The target is a CheW-like domain-containing protein from Moraxellaceae, possibly a single domain of it.

Target sequence: MAARGFIELLRLADYGRQRQQGGQENQNTRWSGIAFRFAGYQFVAPLGEVAEVMPVPGSTTIPSAKSWMRGLANVRGRLLPLTDLALFLDLPETEVTRLSKVMIVDQPTNYGGVIVDQVMGIHHFNKQSYFSSNAQLPDALAQYTSGYFERHGQQWHVFLFSKLIQDQAYLNASA

Starting minibinder sequence: SPEEFYEDMKQQMRRLFRMFPVENWGEILKLLAKILRQQFKDMGVSEETIERYVELLREEFRKELEEYLEEEEEENQ

This is the structural model for those sequences.
């Protein structure tokens, strides 16, 4: 499941090189993802990686859990582990505001929510604007990203939530 | 249906147990039981039946804990 999104990004990079050989662009060169902001950077998640976006719910704190494990939230009868991404990455804690959202990842083996600073909805990019490097991200963020799209002088880093929720550090919420 | 909700809850419990160490499993069970009672109450399930399902959830917890302890013993041999 997680490798599916990464493999698709690899195909995008390969497609861009082939286009430089003179191919005609059309509607199937479009790539779409969920755009969000976190820690002063702009990200886009592949559509298959995020099941739902919602306001940050109330949660129950779990004793002895790490500080980045905000707690467990009851989302329509399912307990959702909530991750404070800034604390998980050892970055300055960001305040939860009315703009904050939870990105819900719902995969056969993992179910979790990640708090981000803002979600701007579905954005569309030209596949040819994709670059496979992450030159302008701190290492803490870059480890979960796979390149970026350039649009109007801005970089939109591709964030792989599947990579995050499979990380051993994420799977161990105990303090 | 109540049965479908309960089966989903068992799967939730197993997923959470993968994520949290055994020290936290008791608190997770308490949270799940609270949700089960409230949801079944909202569905109009009798108190007697609610407590039956809560006990079934506790039995499932005990099975998971026993499996965890058996695996730990095998790893320490």
């Amino acid at each position: 499941m997680a490798a599916r999104g990464f493999i698709e990004l690899l195909r995008l990079a390969d497609y861009g090189r082939q286009r430089q050989q003179g191919g005609q662009e059309n509607q199937n060169t479009r790539w779409s993802g969920i755009a969000f902001r976190f820690a002063g950077y702009q990200f886009v998640a592949p559509l298959g990686e995020v099941a739902e976006v919602m306001p940050v719910p109330g949660s129950t704190t779990i004793p002895s859990a790490k500080s980045w494990m905000r707690g467990l939230a009851n989302v329509r009868g399912r307990l959702l582990p909530l991750t404070d991404l800034a604390l998980f990455l050892d970055l300055p804690e960001t305040e939860v505001t009315r703009l904050s959202k939870v990105m819900i990842v719902d995969q056969p083996t993992n179910y979790g929510g990640v708090i981000v600073d803002q979600v701007m909805g579905i954005h569309h990019f030209n596949k040819q604007s994709y670059f496979s490097s992450n030159a302008q991200l701190p290492d803490a963020l870059a480890q979960y990203t796979s390149g970026y799209f350039e649009r109007h002088g801005q970089q939109w880093h591709v964030f792989l939530f599947s990579k995050l929720i499979q990380d051993q550090a994420y799977l161990n919420a105990s303090a | 249906s109540p049965e479908e909700f309960y089966e989903d809850m068992k799967q939730q419990m197993r997923r959470l147990f993968r994520m949290f160490p055994v020290e936290n499993w008791g608190e997770i069970l308490k949270l799940l039981a609270k949700i089960l009672r409230q949801q079944f109450k909202d569905m109009g399930v009798s108190e007697e039946t609610i407590e039956r399902y809560v006990e079934l959830l506790r039995e499932e917890f005990r099975k998971e804990l026993e499996e965890y302890l058996e695996e730990e013993e095998e790893e320490n041999q």

All structures and outcomes here are computed, not measured, with each effect inferred by comparing predicted interfaces.

What does E51D do to the starting design? Predicted binding is unchanged. Binder position 51, in helix 3, makes no lasting contact with the target as either glutamate or the shorter aspartate. The starting design remains the incumbent.

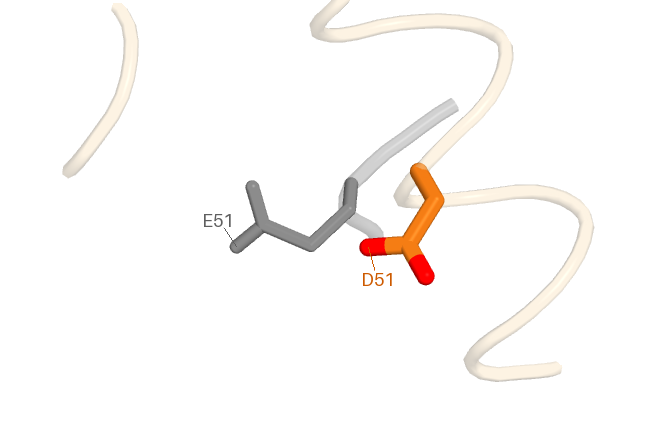
E51D, with the old side chain in gray and the new one in orange; target residues, blue in these close-ups, are too distant to appear here. In every panel, a dashed line is a polar contact in that particular model; some don't hold up in repeat predictions, and the text doesn't count them.

How does Q12Y/R18G fare? It ranks far lower. In helix 1 of the incumbent, Gln12 lies against target Arg78 and hydrogen-bonds to the backbone of target Leu79, while Arg18 bonds to the backbone of target Thr109. The variant cannot be placed reliably on the target. A bulky ring may fit poorly at 12, and glycine has no side chain to bond with and can weaken a helix, so either could be responsible.

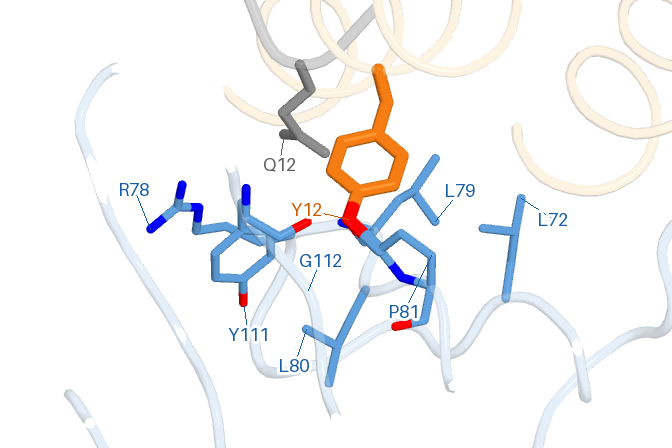
Q12Y among target residues including Arg78, Leu79 and Pro81.

What happens with P21R/T49E? Predicted binding is improved, and this variant becomes the incumbent. The binder's loop residue Pro21 rested against target Ser174; arginine keeps that contact and adds hydrogen bonds to Ser174 and the backbone of Ala175. Position 49, in helix 3, stays clear of the target. The binder also shifts: its Met9 and Gln12 settle against target Leu79, Gln12 gives up its Arg78 contact and backbone bond, and Leu16 moves from target Leu79 to Leu72. With so much changing, neither substitution can take the credit alone.

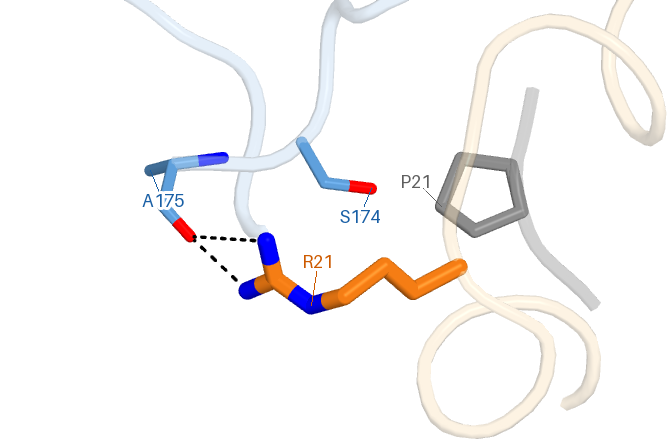
P21R beside target Ser174 and Ala175.

What is the effect of Q12F/R18L? Predicted binding is sharply reduced. Binder Gln12 had been touching target Leu79 and Pro81, and Arg18 bonding to target Thr109, but the variant has no dependable placement. Neither new side chain can form hydrogen bonds, which may matter even beside hydrophobic target residues.

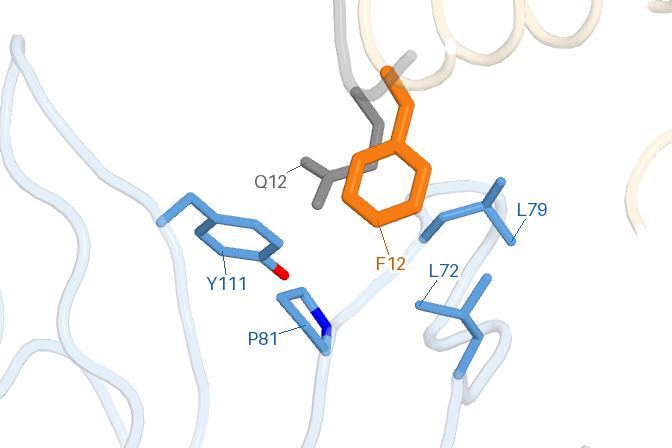
Q12F near target Leu72, Leu79, Pro81 and Tyr111.

Where does M19F/F20V rank? It falls far below the incumbent. Binder Met19, at the end of helix 1, contacted target Tyr170, Leu171 and Ala173; phenylalanine instead meets Trp68, Met69 and Ala173 and loses the backbone bond to Ala173. In the adjoining loop, Phe20 reached target Ile62, Ala65, Ala173 and Ser174, whereas valine reaches only Ser64 and Ala65. Binder Arg18 gains backbone bonds, but Arg21 and Asn24 lose hold of target Ser174. The pair stays hydrophobic, so shape is the likelier problem.

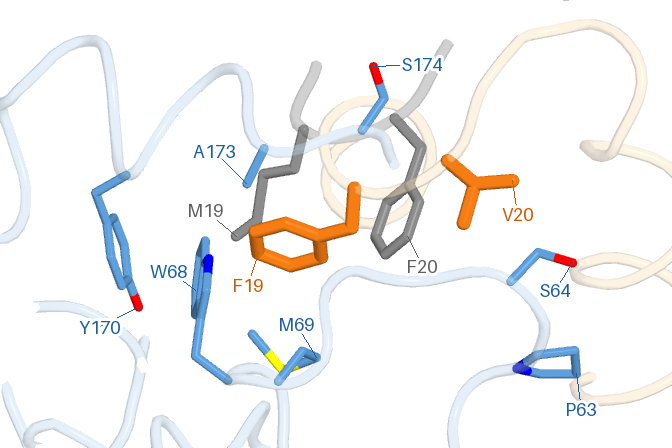
M19F/F20V with target residues including Ser64, Trp68, Met69, Tyr170 and Ala173.

What comes of N24S/Y68G? The variant ranks higher and takes over as incumbent. In the binder's helix 2, Asn24 was hydrogen-bonded to target Ser174, and the smaller serine bonds to the backbone of target Pro63 instead. Binder position 68, in helix 3, has no stable target contact before or after. Binder Gln12 regains target Arg78 and its bond to the Leu79 backbone, and Leu16 returns to Leu79, while Met9 leaves Leu79 and Met19 leaves Leu171. This reseating may explain the gain, though either substitution could cause it.

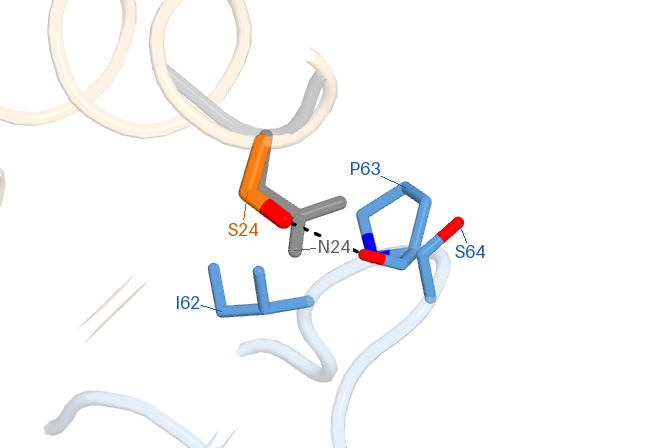
N24S near target Ile62, Pro63 and Ser64, with the old binder superimposed on the new pose.

How does L32F compare? It ranks about level, so the incumbent stays. Both side chains at this helix 2 position lie against target Leu79, suggesting room for a larger hydrophobic group. New contacts from binder Leu16 to target Pro81 and from binder Arg21 to target Ala175 bring no clear benefit.

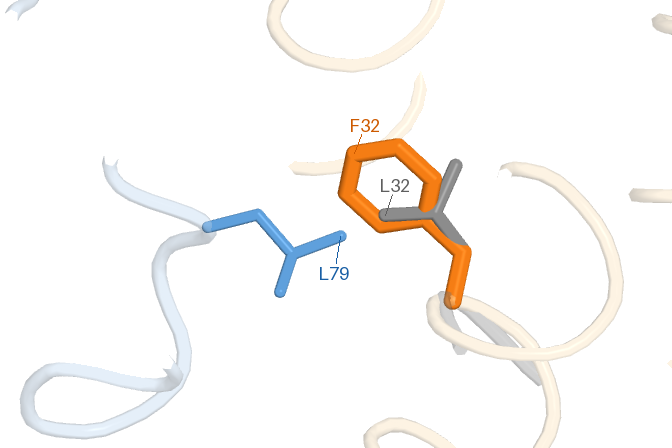
L32F next to target Leu79.

Does Q11E make a difference? Predicted binding is essentially the same. The substitution adds a negative charge to helix 1, but neither glutamine nor glutamate engages the target consistently there.

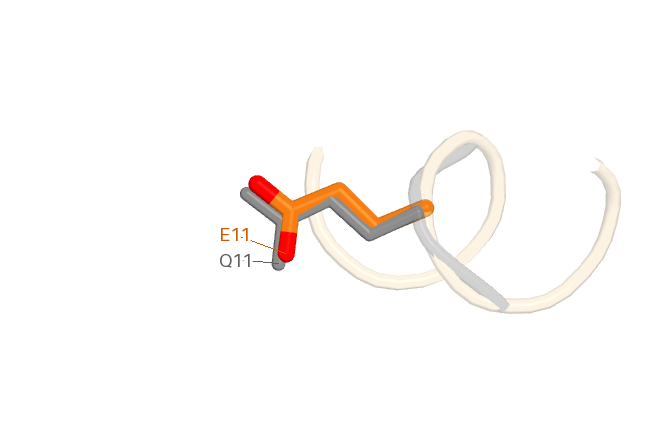
Q11E, with no target residue near enough to be shown.

What does F20Y/E23Q do? Predicted binding is greatly reduced. Binder Phe20 sat among target Ile62, Ala65, Met69, Leu72 and Ala173, while Glu23, in helix 2, only grazed target Ser64. The variant's position on the target is too uncertain to read contacts from. Tyrosine's polar hydroxyl could be unwelcome in that hydrophobic cluster, although the lost charge at 23 cannot be ruled out.

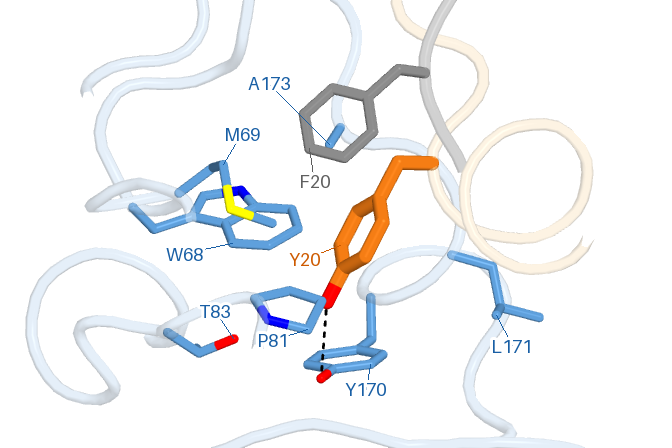
F20Y with target residues including Trp68, Met69, Pro81 and Tyr170.

What about D8E? The ranking holds steady. Asp8, in the binder's helix 1, only brushes target Arg78, and the longer glutamate forms no persistent contact, so no salt bridge is gained despite the opposite charges.

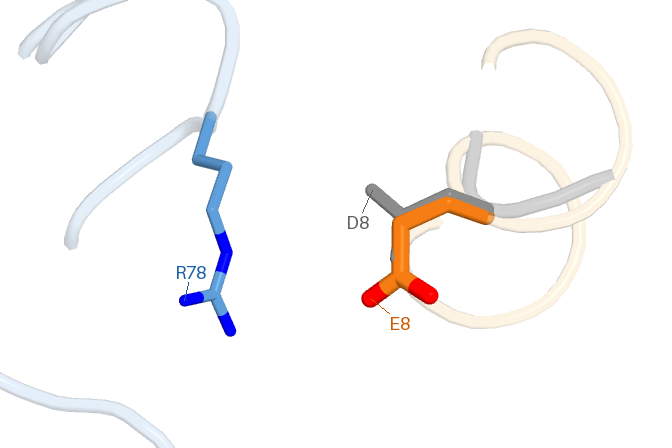
D8E near target Arg78.

How does the design respond to M19I/L32I? It drops far down the ranking. Binder Met19 nestled against target Pro81, Tyr170 and Ala173, with a backbone bond to Ala173; isoleucine merely skims the target stretch from Leu171 to Ser174. Binder Ile32 keeps the contact with target Leu79. The contacts therefore point to position 19, where a shorter, branched side chain may lack the reach, but the two substitutions are not separated.

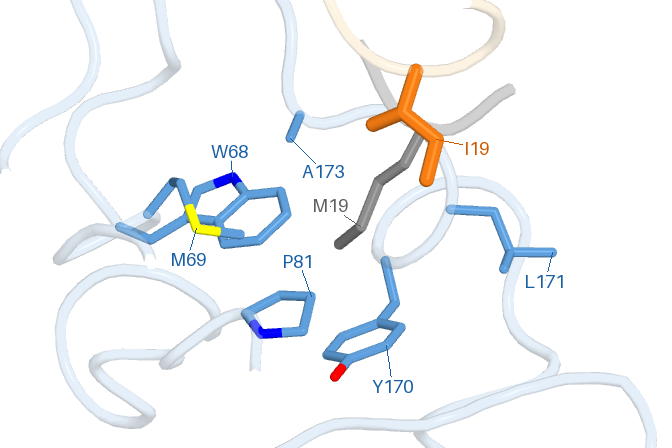
M19I among target Trp68, Met69, Pro81, Tyr170, Leu171 and Ala173.

What follows from M19Y/Q39L? Predicted binding is much reduced. Binder Tyr19 keeps methionine's contacts with target Pro81 and Ala173, adds Met69 and Leu171, and hydrogen-bonds to the backbone of Tyr170. Position 39, in helix 2, hardly reaches target Gly77 either way, and binder Leu16 loses target Leu72. These contacts do not explain so large a drop, and the incumbent stands.

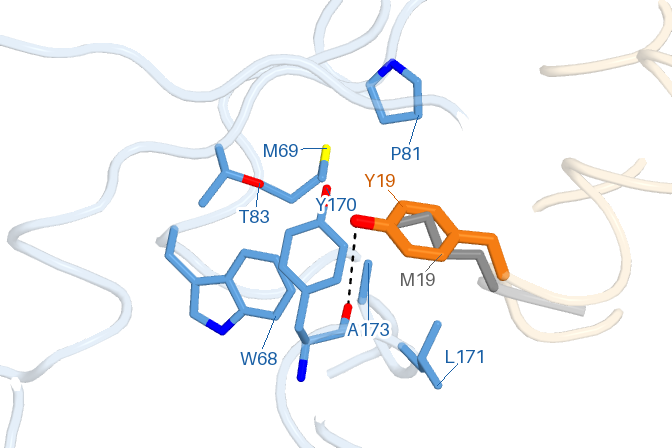
M19Y with target residues including Met69, Pro81, Tyr170, Leu171 and Ala173.

Where does R15V/F20Y land? It ranks well beneath the incumbent, by a large margin. Valine in the binder's helix 1 removes a positive charge close to target Arg78, which might relieve repulsion, but makes no regular contact itself. Binder Tyr20 keeps target Ile62, Met69 and Ala173 while losing Ala65 and Leu72. Both variants carrying Tyr20 rank far lower, which casts suspicion on the hydroxyl without isolating it.

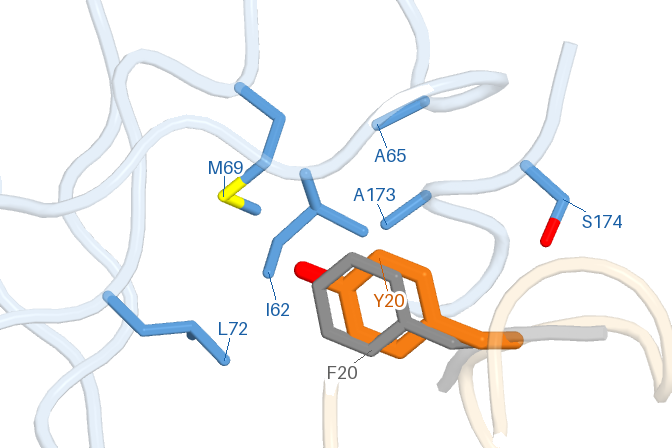
F20Y amid target Ile62, Ala65, Met69, Leu72, Ala173 and Ser174.

What is the result of M19D/F20W? Predicted binding is heavily reduced. Binder Met19 and Phe20 covered a hydrophobic patch that includes target Ile62, Met69, Leu72, Pro81 and Tyr170, and the variant finds no convincing arrangement there. Burying aspartate's charge is likely to be costly, and tryptophan may be too large for the space phenylalanine fills.

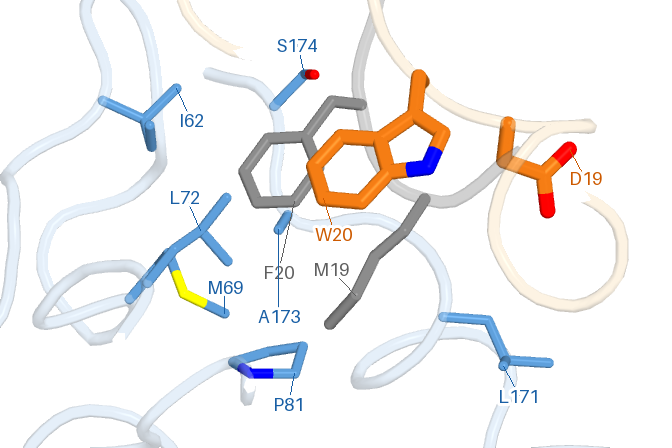
M19D/F20W superimposed on the earlier design's pose, near target residues including Ile62, Met69, Leu72 and Pro81.

How does S24L turn out? It ranks lower. Leucine trades binder Ser24's hydrogen bond to the target Pro63 backbone for a hydrophobic contact with target Ile62. Binder Leu16 also swaps target Leu72 for Pro81, and Arg18 bonds to target Thr109. This single substitution suggests that a small polar residue suits the position better than a bulky nonpolar one.

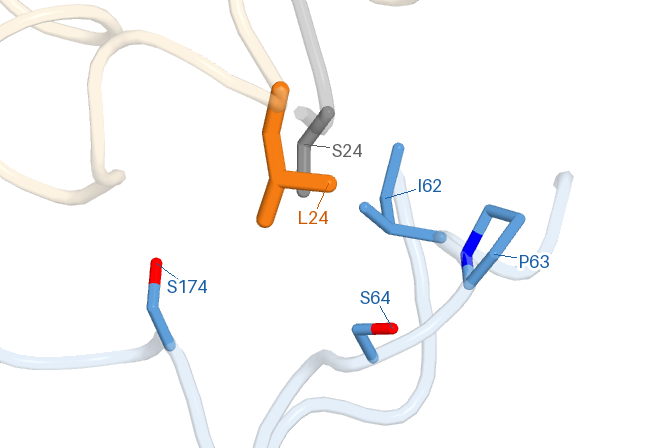
S24L beside target Ile62, Pro63, Ser64 and Ser174.

What does R21P do? Predicted binding is improved, making this the new incumbent. Proline, the starting residue here, gives up arginine's backbone bond to target Ser174 but stays against it and also meets target Ser64. Binder Met19 gains target Trp68 and Gln39 settles against target Gly77, while Leu16 loses target Leu72. Proline may stiffen the loop in a useful shape. Since P21R/T49E ranked higher earlier, the preference may depend on the surrounding sequence, or that gain may have come from T49E.

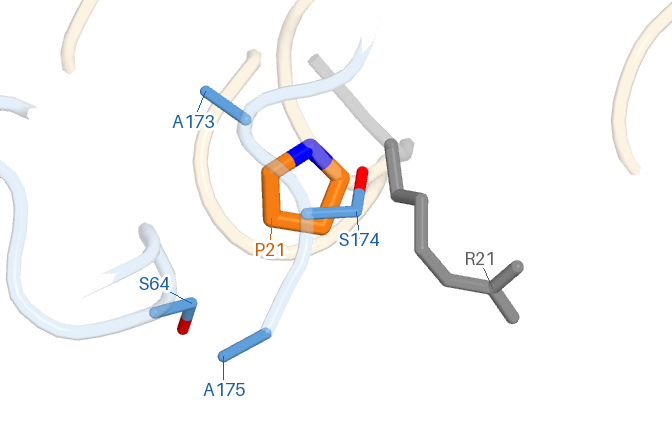
R21P with target Ser64, Ala173, Ser174 and Ala175.

Which design is best overall? The R21P variant is, ranking far above the start with a confidently predicted interface. It differs from the start by N24S/T49E/Y68G.

Final sequence: SPEEFYEDMKQQMRRLFRMFPVESWGEILKLLAKILRQQFKDMGVSEEEIERYVELLREEFRKELEEGLEEEEEENQ

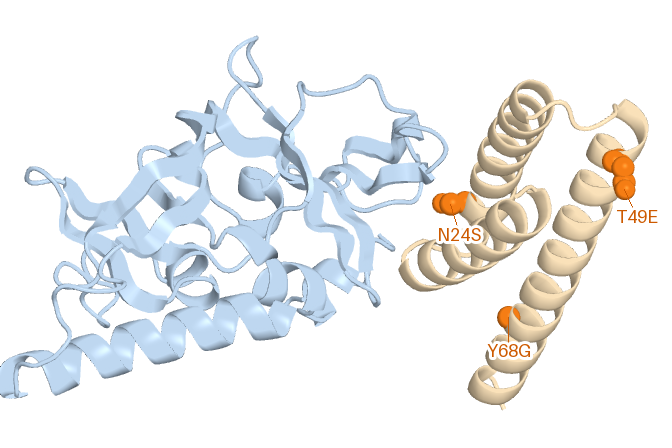
The final complex, with the target in pale blue, the binder in pale orange and side chains that differ from the start as orange spheres.

What does this target want from a binder? The predictions favor a closely fitted hydrophobic core: flexible methionine at binder position 19 against target Trp68, Met69, Pro81, Tyr170 and Ala173, and phenylalanine at 20 against target Ile62, Ala65, Met69, Leu72 and Ala173. Binder Leu16, Ile28, Leu31, Leu32 and Ile35 extend this nonpolar surface over target Leu72 and Leu79, with phenylalanine tolerated at 32. Around it, they favor binder Gln12 bonding to the target Leu79 backbone, a small polar residue at 24 and, in the final setting, proline at 21.

The predictions disfavor leucine at 24, aromatic residues at 12 combined with loss of Arg18, and every variant that replaces Met19 or Phe20, though those replacements always came in pairs of substitutions. Conservative changes at binder positions 8, 11 and 51 make little difference to predicted binding.